Nanobody variants against ferrous iron transport protein A

A phenylalanine on a loop is the landmark of this site on ferrous iron transport protein A from Microthrixaceae. The starting nanobody surrounds it with residues from its framework and its binding loops, the CDRs.

Target sequence: MAPRIITPADEARDIVKNDVVELIEDLPGIPAGTLGKVMMVTGFTWVRFNVLFTNGVNIGQIDRAKLRLLTKDEAKAARKAVRAA

Starting nanobody: QVQLVESGGGLVQPGGSLRLSCAASGFSIAGENVDEIGWFRQAPGQGLEAVAAIIGDDNSIYYADSVKGRFTISRDNSKNTLYLQMNSLRAEDTAVYYCAAILLNPLLPFSFDEYWGQGTLVTVSS

A model of the two together, with the target as the first chain:
Amino acid sequence: MAPRIITPADEARDIVKNDVVELIEDLPGIPAGTLGKVMMVTGFTWVRFNVLFTNGVNIGQIDRAKLRLLTKDEAKAARKAVRAA
Amino acid sequence: QVQLVESGGGLVQPGGSLRLSCAASGFSIAGENVDEIGWFRQAPGQGLEAVAAIIGDDNSIYYADSVKGRFTISRDNSKNTLYLQMNSLRAEDTAVYYCAAILLNPLLPFSFDEYWGQGTLVTVSS
Repeated sequence: MAPRIITPADEARDIVKNDVVELIEDLPGIPAGTLGKVMMVTGFTWVRFNVLFTNGVNIGQIDRAKLRLLTKDEAKAARKAVRAA
Repeated sequence: QVQLVESGGGLVQPGGSLRLSCAASGFSIAGENVDEIGWFRQAPGQGLEAVAAIIGDDNSIYYADSVKGRFTISRDNSKNTLYLQMNSLRAEDTAVYYCAAILLNPLLPFSFDEYWGQGTLVTVSS
């Protein structure tokens, strides 16, 4: 098991695989406010996210600053709303 | 088998220079599956610190503030080797230096593995 890296990137590691997140600034073809599921988290020194958004688009290399982590209650509601749609 | 092997550590006086090498096998250090590759260090009684890294996405380079202007990361793709040129060495650079890489799994989406070398000791002392 690799040792924990003590860098500014550690603050970004509050988001993990399978978390539900909200995009907080526009990406090409994906407006801010779009929800997504984190599919992968990579990086030693620059933590980057791969997110599958509800519009079906998968975007990688997303910086932590562009994502808001949903609470468990928010995520549960989001999953329920998607399933009902 | 993916392997990273560091070499080039040793004893050097303050103000001196060393070049660390990290020989990679089992993958190409210039390959598109390399998400990040770099140098990390751990001084006695301290946590692990990122020193310098190459980000596979756009080949941008990270340097810790403590080493900017003194250390240079580079790679030689023909030798499949990553380097760390360390100039103007200081006592606080004394540490075990590790080479490490994140490799994306080419057969499985959203999968990656981390690989670490055994480390090489650098001692900067009068």

Numbering is sequential along each chain and follows no antibody scheme. The phenylalanine is target F44, followed in its loop by T45 and W46 and flanked by strands bearing M39, M40, T42 and R48. All structures and changes in binding are computed, and none has been checked by measurement.

Each candidate makes one replacement in the parent sequence, the best nanobody so far, and only a predicted improvement is carried forward.

1. In CDR3, F112 rests against target M40 and T42. Does F112Y improve predicted recognition of the target? Result: Yes, modelled recognition improves, and Y112 joins the parent sequence. The ring keeps its packing and adds a hydrogen bond to the backbone of target V41, the likely source of the gain. Elsewhere, binder D35 gains a hydrogen bond to the backbone of target G43, while binder F110 leaves target M40.

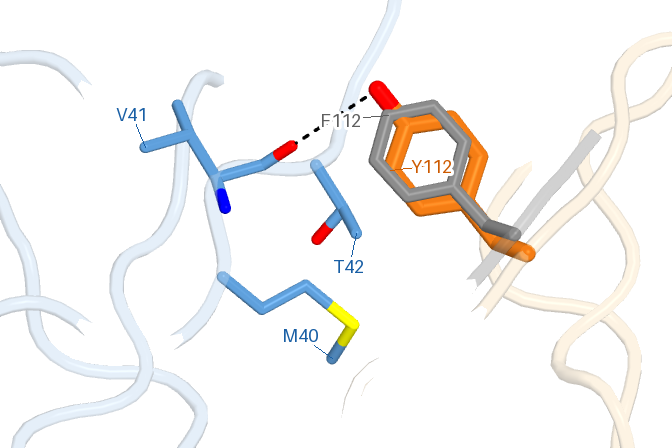
F112Y beside target M40, V41 and T42, with the old side chain gray, the new one orange and target residues blue. Each close-up shows one of several predicted models, with close polar atoms joined by dashes; some don't hold up in repeat predictions, and the text doesn't count them.

2. CDR3 residue F110 lies against target M39, N50 and N58. In what direction, if any, would F110M move predicted binding? Result: Downward. Methionine retains M39 and N50 but loses target N58, suggesting that a flexible chain covers these strands less well than a broad ring.

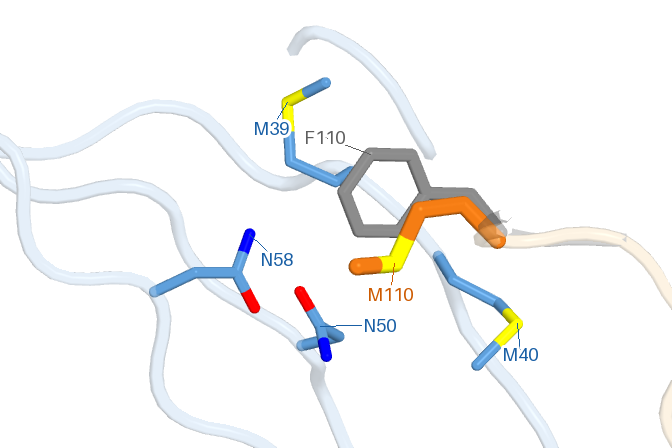
F110M with target M39, M40, N50 and N58.

3. Suppose Y62R is introduced in CDR2, where the tyrosine touches target T45. What happens to binding? Result: Predicted binding stays put. Arginine contacts target T45 and W46, but framework F40 and L48 lose their hold on target I5 and P3, respectively. The gains and losses may cancel.

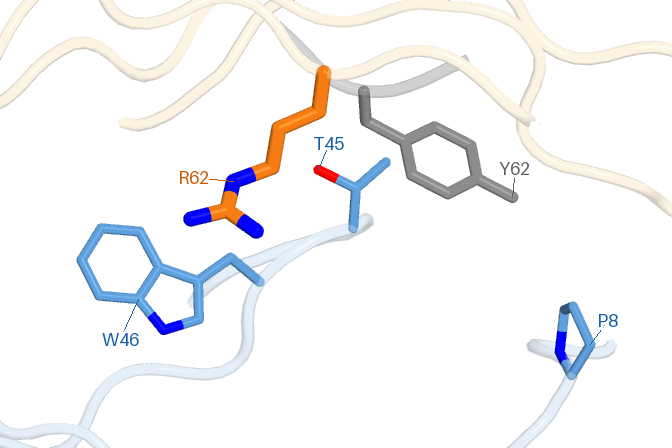
Y62R with target P8, T45 and W46.

4. S111 in CDR3 only grazes target M40. Is the S111Y candidate predicted to bind more strongly or more weakly than the parent sequence? Result: Far more weakly. No reliable bound arrangement emerges, so there are no new contacts to interpret. Tyrosine may be too bulky for this part of the loop.

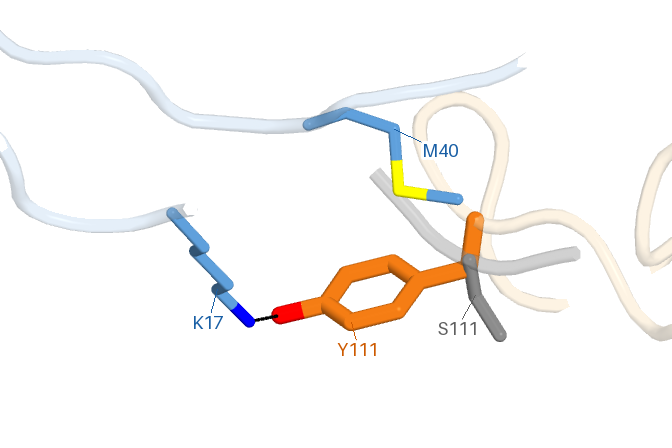
S111Y with target K17 and M40.

5. Y112 in CDR3 contacts target M40 and T42 and hydrogen-bonds to the V41 backbone. Does Y112P give better predicted affinity than the parent sequence has? Result: No, expected affinity is poorer. Proline keeps only M40, and binder D35 loses its bond to target G43, although binder F110 regains M40. Losing the ring and its hydroxyl probably matters, and proline may also constrain the loop.

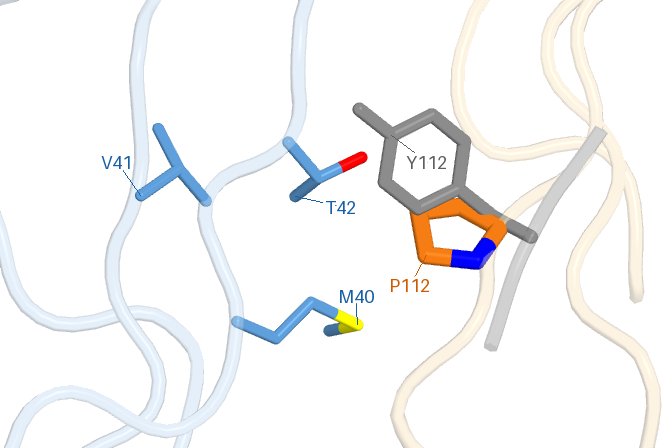
Y112P with target M40, V41 and T42.

6. F110H replaces the CDR3 ring that covers target M39, N50 and N58. Does it improve predicted recognition? Result: No, modelled recognition worsens. Histidine touches target M39 and M40 but gives up N50 and N58. A smaller, more polar ring seems less suited to spanning this patch.

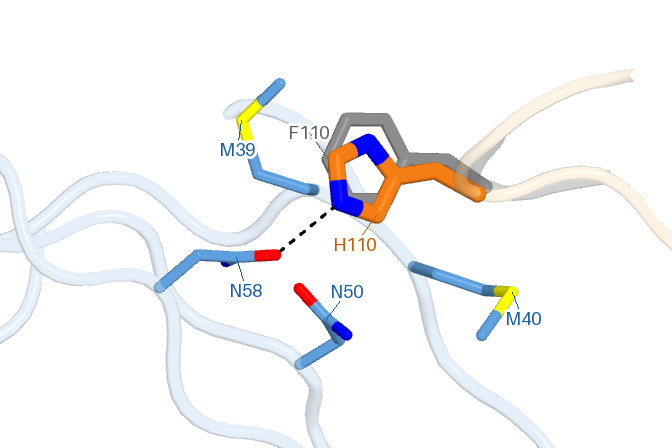
F110H with target M39, M40, N50 and N58.

7. E114 in CDR3 leans on target F44. Which way, if at all, would E114R shift predicted binding? Result: Downward. Arginine keeps F44 and forms a salt bridge with target D10, but also approaches the positive charge of target R13, while framework F40 loses target I5. Repulsion and lost packing may outweigh the new ion pair.

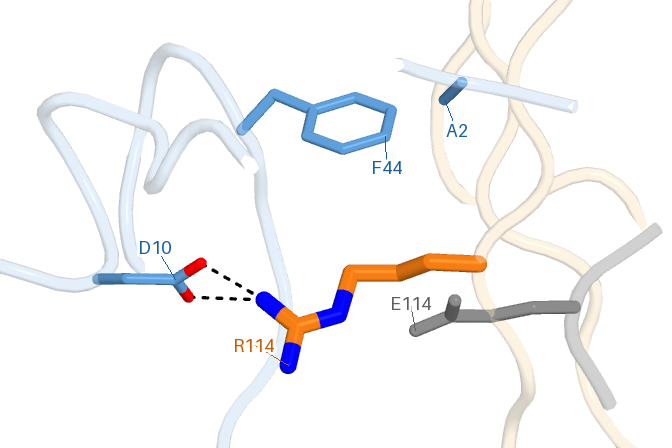
E114R with target A2, D10 and F44.

8. Consider A100L in CDR3, where alanine sits against target F44. What happens to binding? Result: Predicted binding decreases sharply, and the candidate cannot be placed on the target with confidence. Alanine's methyl group probably fills a space beside F44 that is too tight for leucine.

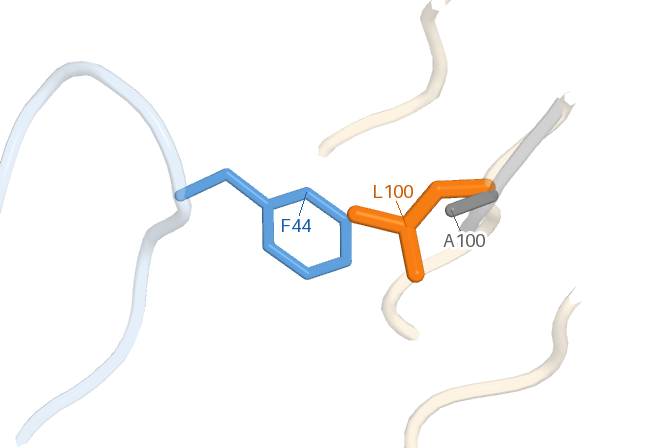
A100L laid onto the parent's pose, with target F44.

9. In CDR1, E36 lies against target F44 and T45, hydrogen-bonds to their backbones and the T45 side chain, and forms a salt bridge with R48. Is E36H predicted to make a stronger or weaker binder than the parent sequence? Result: Much weaker, with no dependable model of the complex. Histidine probably cannot reproduce the way a carboxylate accepts hydrogen bonds from the loop while pairing with arginine.

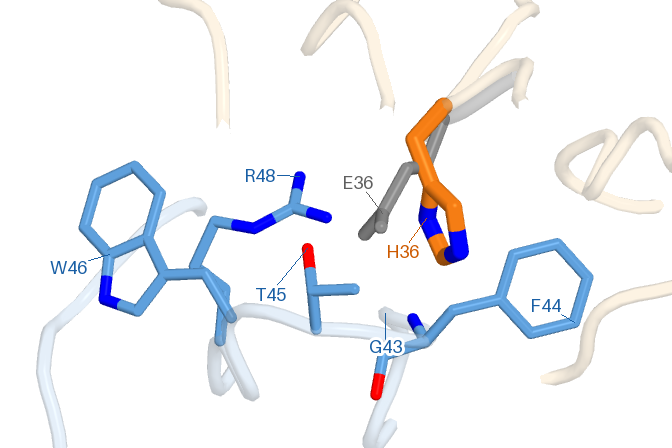
E36H laid onto the parent's pose, with target G43, F44, T45, W46 and R48.

10. D35 in CDR1 touches target T42, hydrogen-bonds to it and the G43 backbone, and forms a salt bridge with R48. Does D35S give better predicted affinity? Result: No, computed affinity is poorer. Serine hydrogen-bonds to R48 through its backbone and side chain, and binder D57 takes up a salt bridge with that arginine. These apparently do not make up for aspartate's charge and its grip on T42.

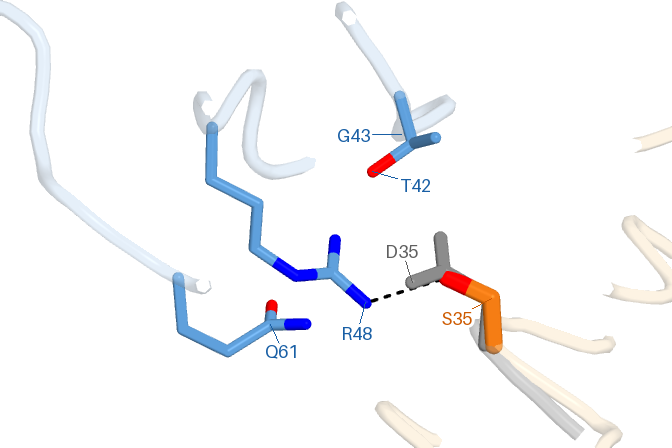
D35S with target T42, G43, R48 and Q61.

11. I55 in CDR2 nestles against target W46 and R48. Does I55Y improve predicted recognition? Result: No, modelled recognition worsens greatly. The candidate has no convincing position on the target, perhaps because a long, rigid ring cannot fit where isoleucine does.

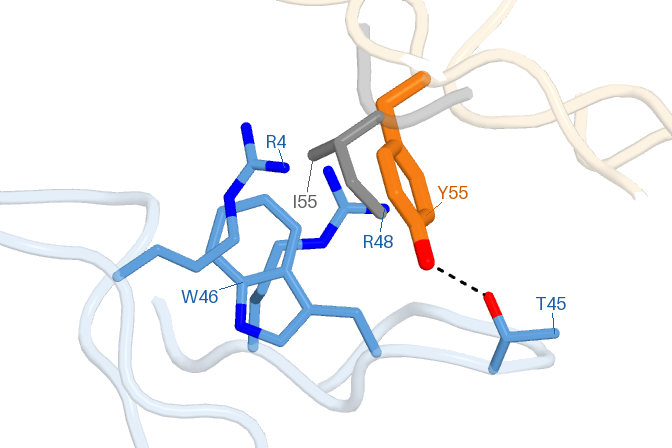
I55Y with target R4, T45, W46 and R48.

12. D58 in CDR2 makes only glancing contact with target W46. In what direction, if any, would D58N move predicted binding? Result: Upward, and the replacement enters the parent sequence. The asparagine has no lasting contact with the target, and binder D35 loses its bond to the backbone of target G43. The contacts do not explain this gain.

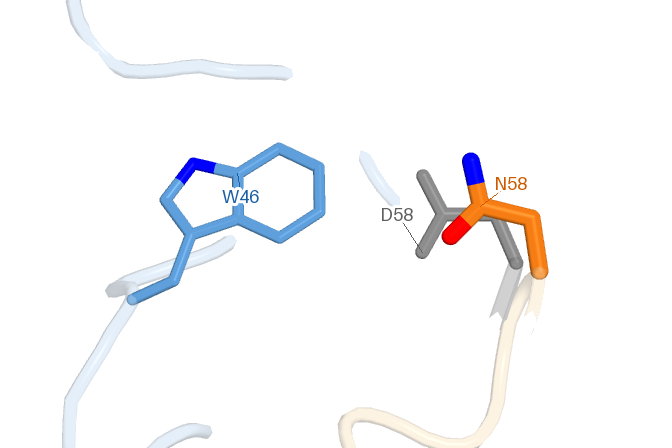
D58N with target W46.

13. Suppose D57F is made in CDR2, where aspartate touches target Q61. What happens to binding? Result: Predicted binding increases, and F57 is carried forward. Phenylalanine keeps Q61 and also reaches target W46 and R48. Its ring probably suits both the tryptophan's nonpolar surface and the arginine's flat, charged group.

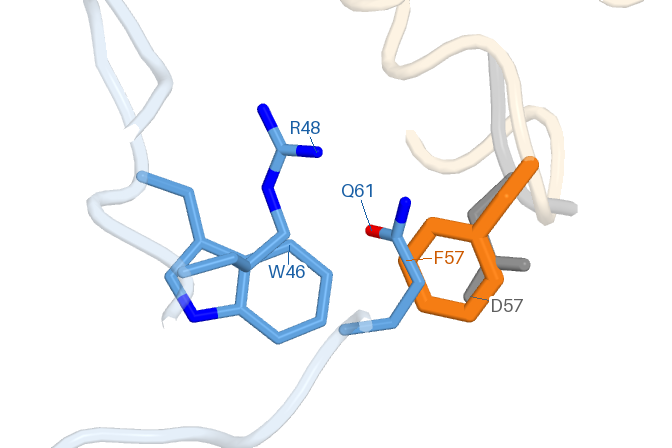
D57F with target W46, R48 and Q61.

14. A30 in CDR1 has no consistent contact with the target. Is the A30S candidate expected to be a stronger or weaker binder than the parent sequence? Result: Neither; it is predicted to be about on par. Serine does not engage the target either, which probably explains why its hydroxyl makes little difference.

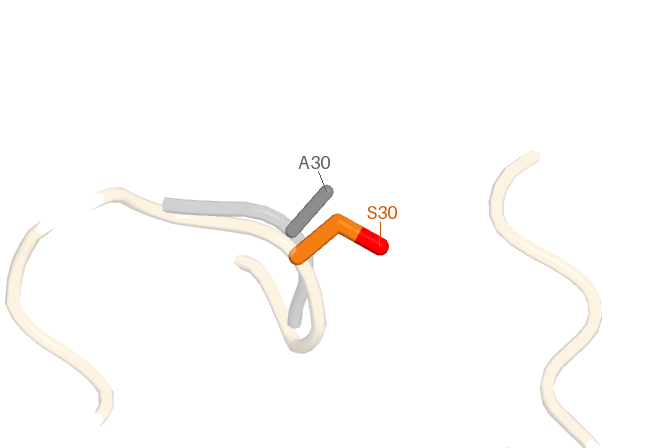
A30S, with no target residue close enough to be drawn.

15. I102 in CDR3 presses against target G43 and F44. Does I102D give better predicted affinity than the parent sequence has? Result: No, expected affinity is far poorer, and no trustworthy complex emerges. Aspartate would probably remove hydrophobic packing and bury an unpaired charge beside F44.

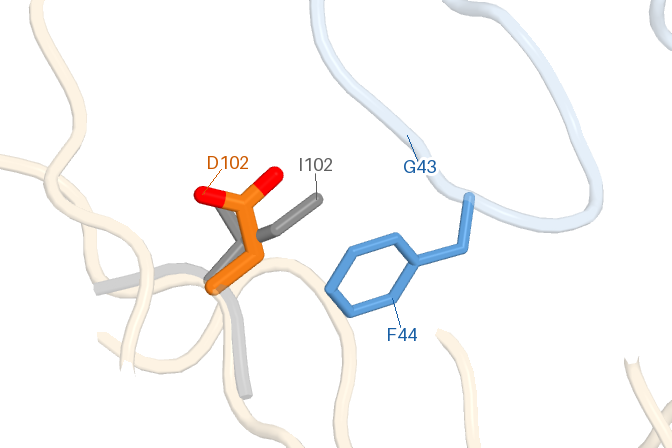
I102D with target G43 and F44.

16. Y62 in CDR2 now contacts target P8 and T45. Does Y62L improve predicted recognition? Result: No; modelled recognition is essentially unaffected. Leucine only brushes target T45 and W46, while binder F40 and A53 settle against T45. Framework L48 loses its backbone hydrogen bond with target I6, and framework W116 loses target I5. This part of the interface seems able to rearrange at little net cost.

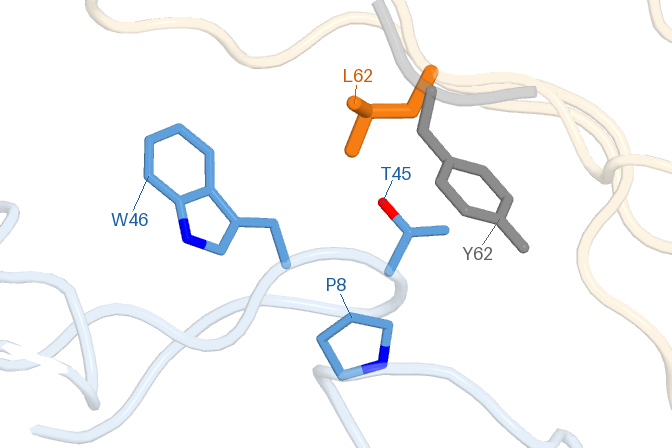
Y62L with target P8, T45 and W46.

17. I55D replaces the CDR2 isoleucine lying against target W46 and R48. Which way, if at all, would it move predicted binding? Result: Steeply downward. Aspartate keeps W46 and forms a salt bridge with R48, and binder E36, A53 and Y62 gain contact with W46. However, binder D35 loses its own bridge to R48 and its hold on target T42. The new charge may compete for the arginine and disrupt a more valuable network.

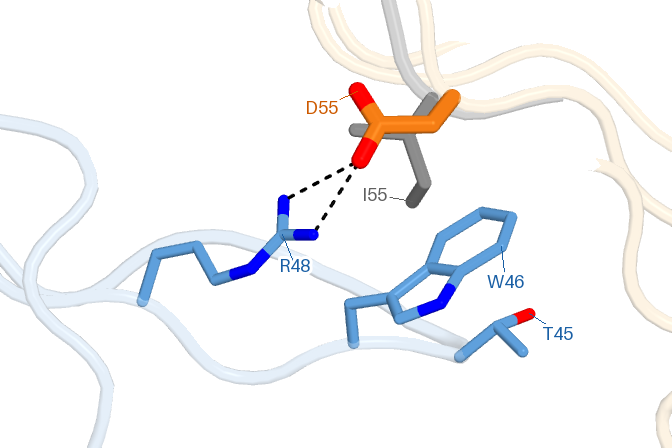
I55D with target T45, W46 and R48.

18. Consider F110W in CDR3, where phenylalanine spans target M39, N50 and N58. What happens to binding? Result: Predicted binding stays about level, so F110 remains. Tryptophan preserves those contacts and adds target M40. Either large aromatic ring seems to cover the patch adequately, unlike methionine or histidine.

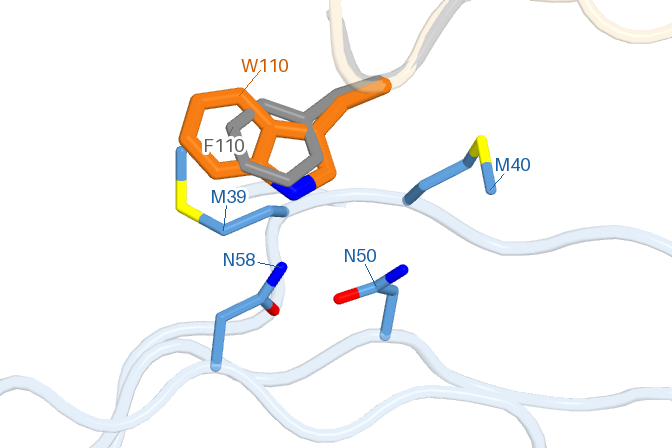
F110W with target M39, M40, N50 and N58.

19. D35 in CDR1 touches and hydrogen-bonds to target T42 and forms a salt bridge with R48. Is the D35E candidate predicted to be a stronger or weaker binder than the parent sequence? Result: Weaker. Glutamate keeps the salt bridge and hydrogen-bonds to target Q61 and, through its own backbone, to R48, but it leaves T42. Binder I55 and F57 lose R48, and binder Y62 loses target P8. With charge unchanged, the extra length is the likely problem.

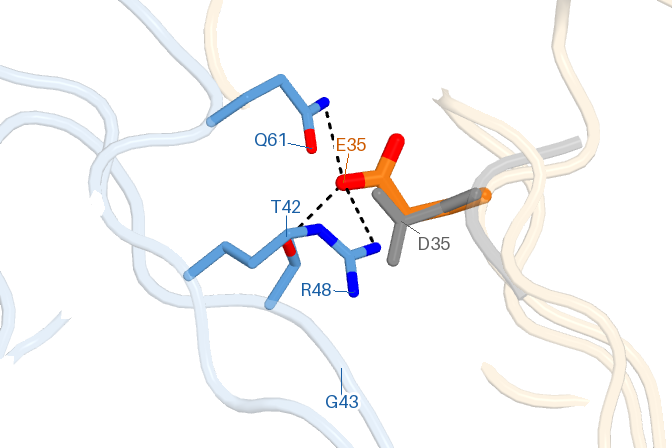
D35E with target T42, G43, R48 and Q61.

The best design overall is candidate 13, which combines F112Y, D58N and D57F and is predicted to bind far better than the starting nanobody.

Final nanobody: QVQLVESGGGLVQPGGSLRLSCAASGFSIAGENVDEIGWFRQAPGQGLEAVAAIIGFNNSIYYADSVKGRFTISRDNSKNTLYLQMNSLRAEDTAVYYCAAILLNPLLPFSYDEYWGQGTLVTVSS

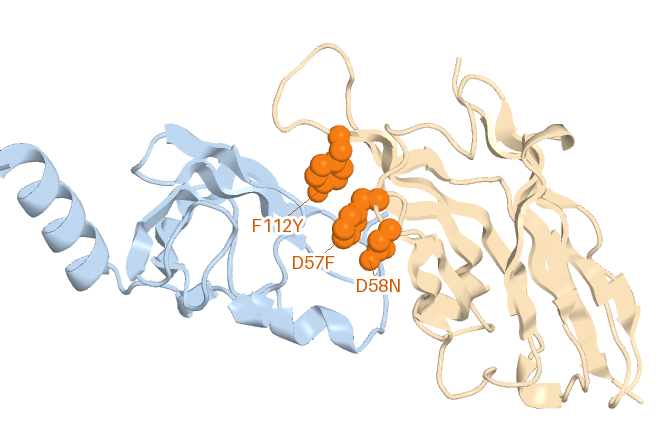
The whole final complex, with the target pale blue, the binder pale orange and the side chains that differ from the start as orange spheres.

Around target F44, the predictions favor close packing from a small A100 and a hydrophobic I102, accompanied by binder F40, E114 and W116. They also favor an acidic pair in CDR1: E36 holds the backbone of the target loop, the shorter D35 reaches target T42, and both pair with target R48. Against target W46 and R48, a compact hydrophobic residue at binder position 55 and an aromatic ring at 57 fare best, while asparagine outperforms aspartate at 58 for reasons that remain unclear. Along the target's strands, the preference is for a large aromatic at binder position 110 and a tyrosine at 112 that can bond to the backbone of target V41.

Binder positions 30 and 62 tolerate the replacements tried. The predictions disfavor added bulk at 55, 100 and 111, negative charge at 55 and 102, arginine at 114, and disturbance of the CDR1 acidic pair. Even a new salt bridge can accompany weaker predicted binding when it brings like charges together or displaces an existing partner.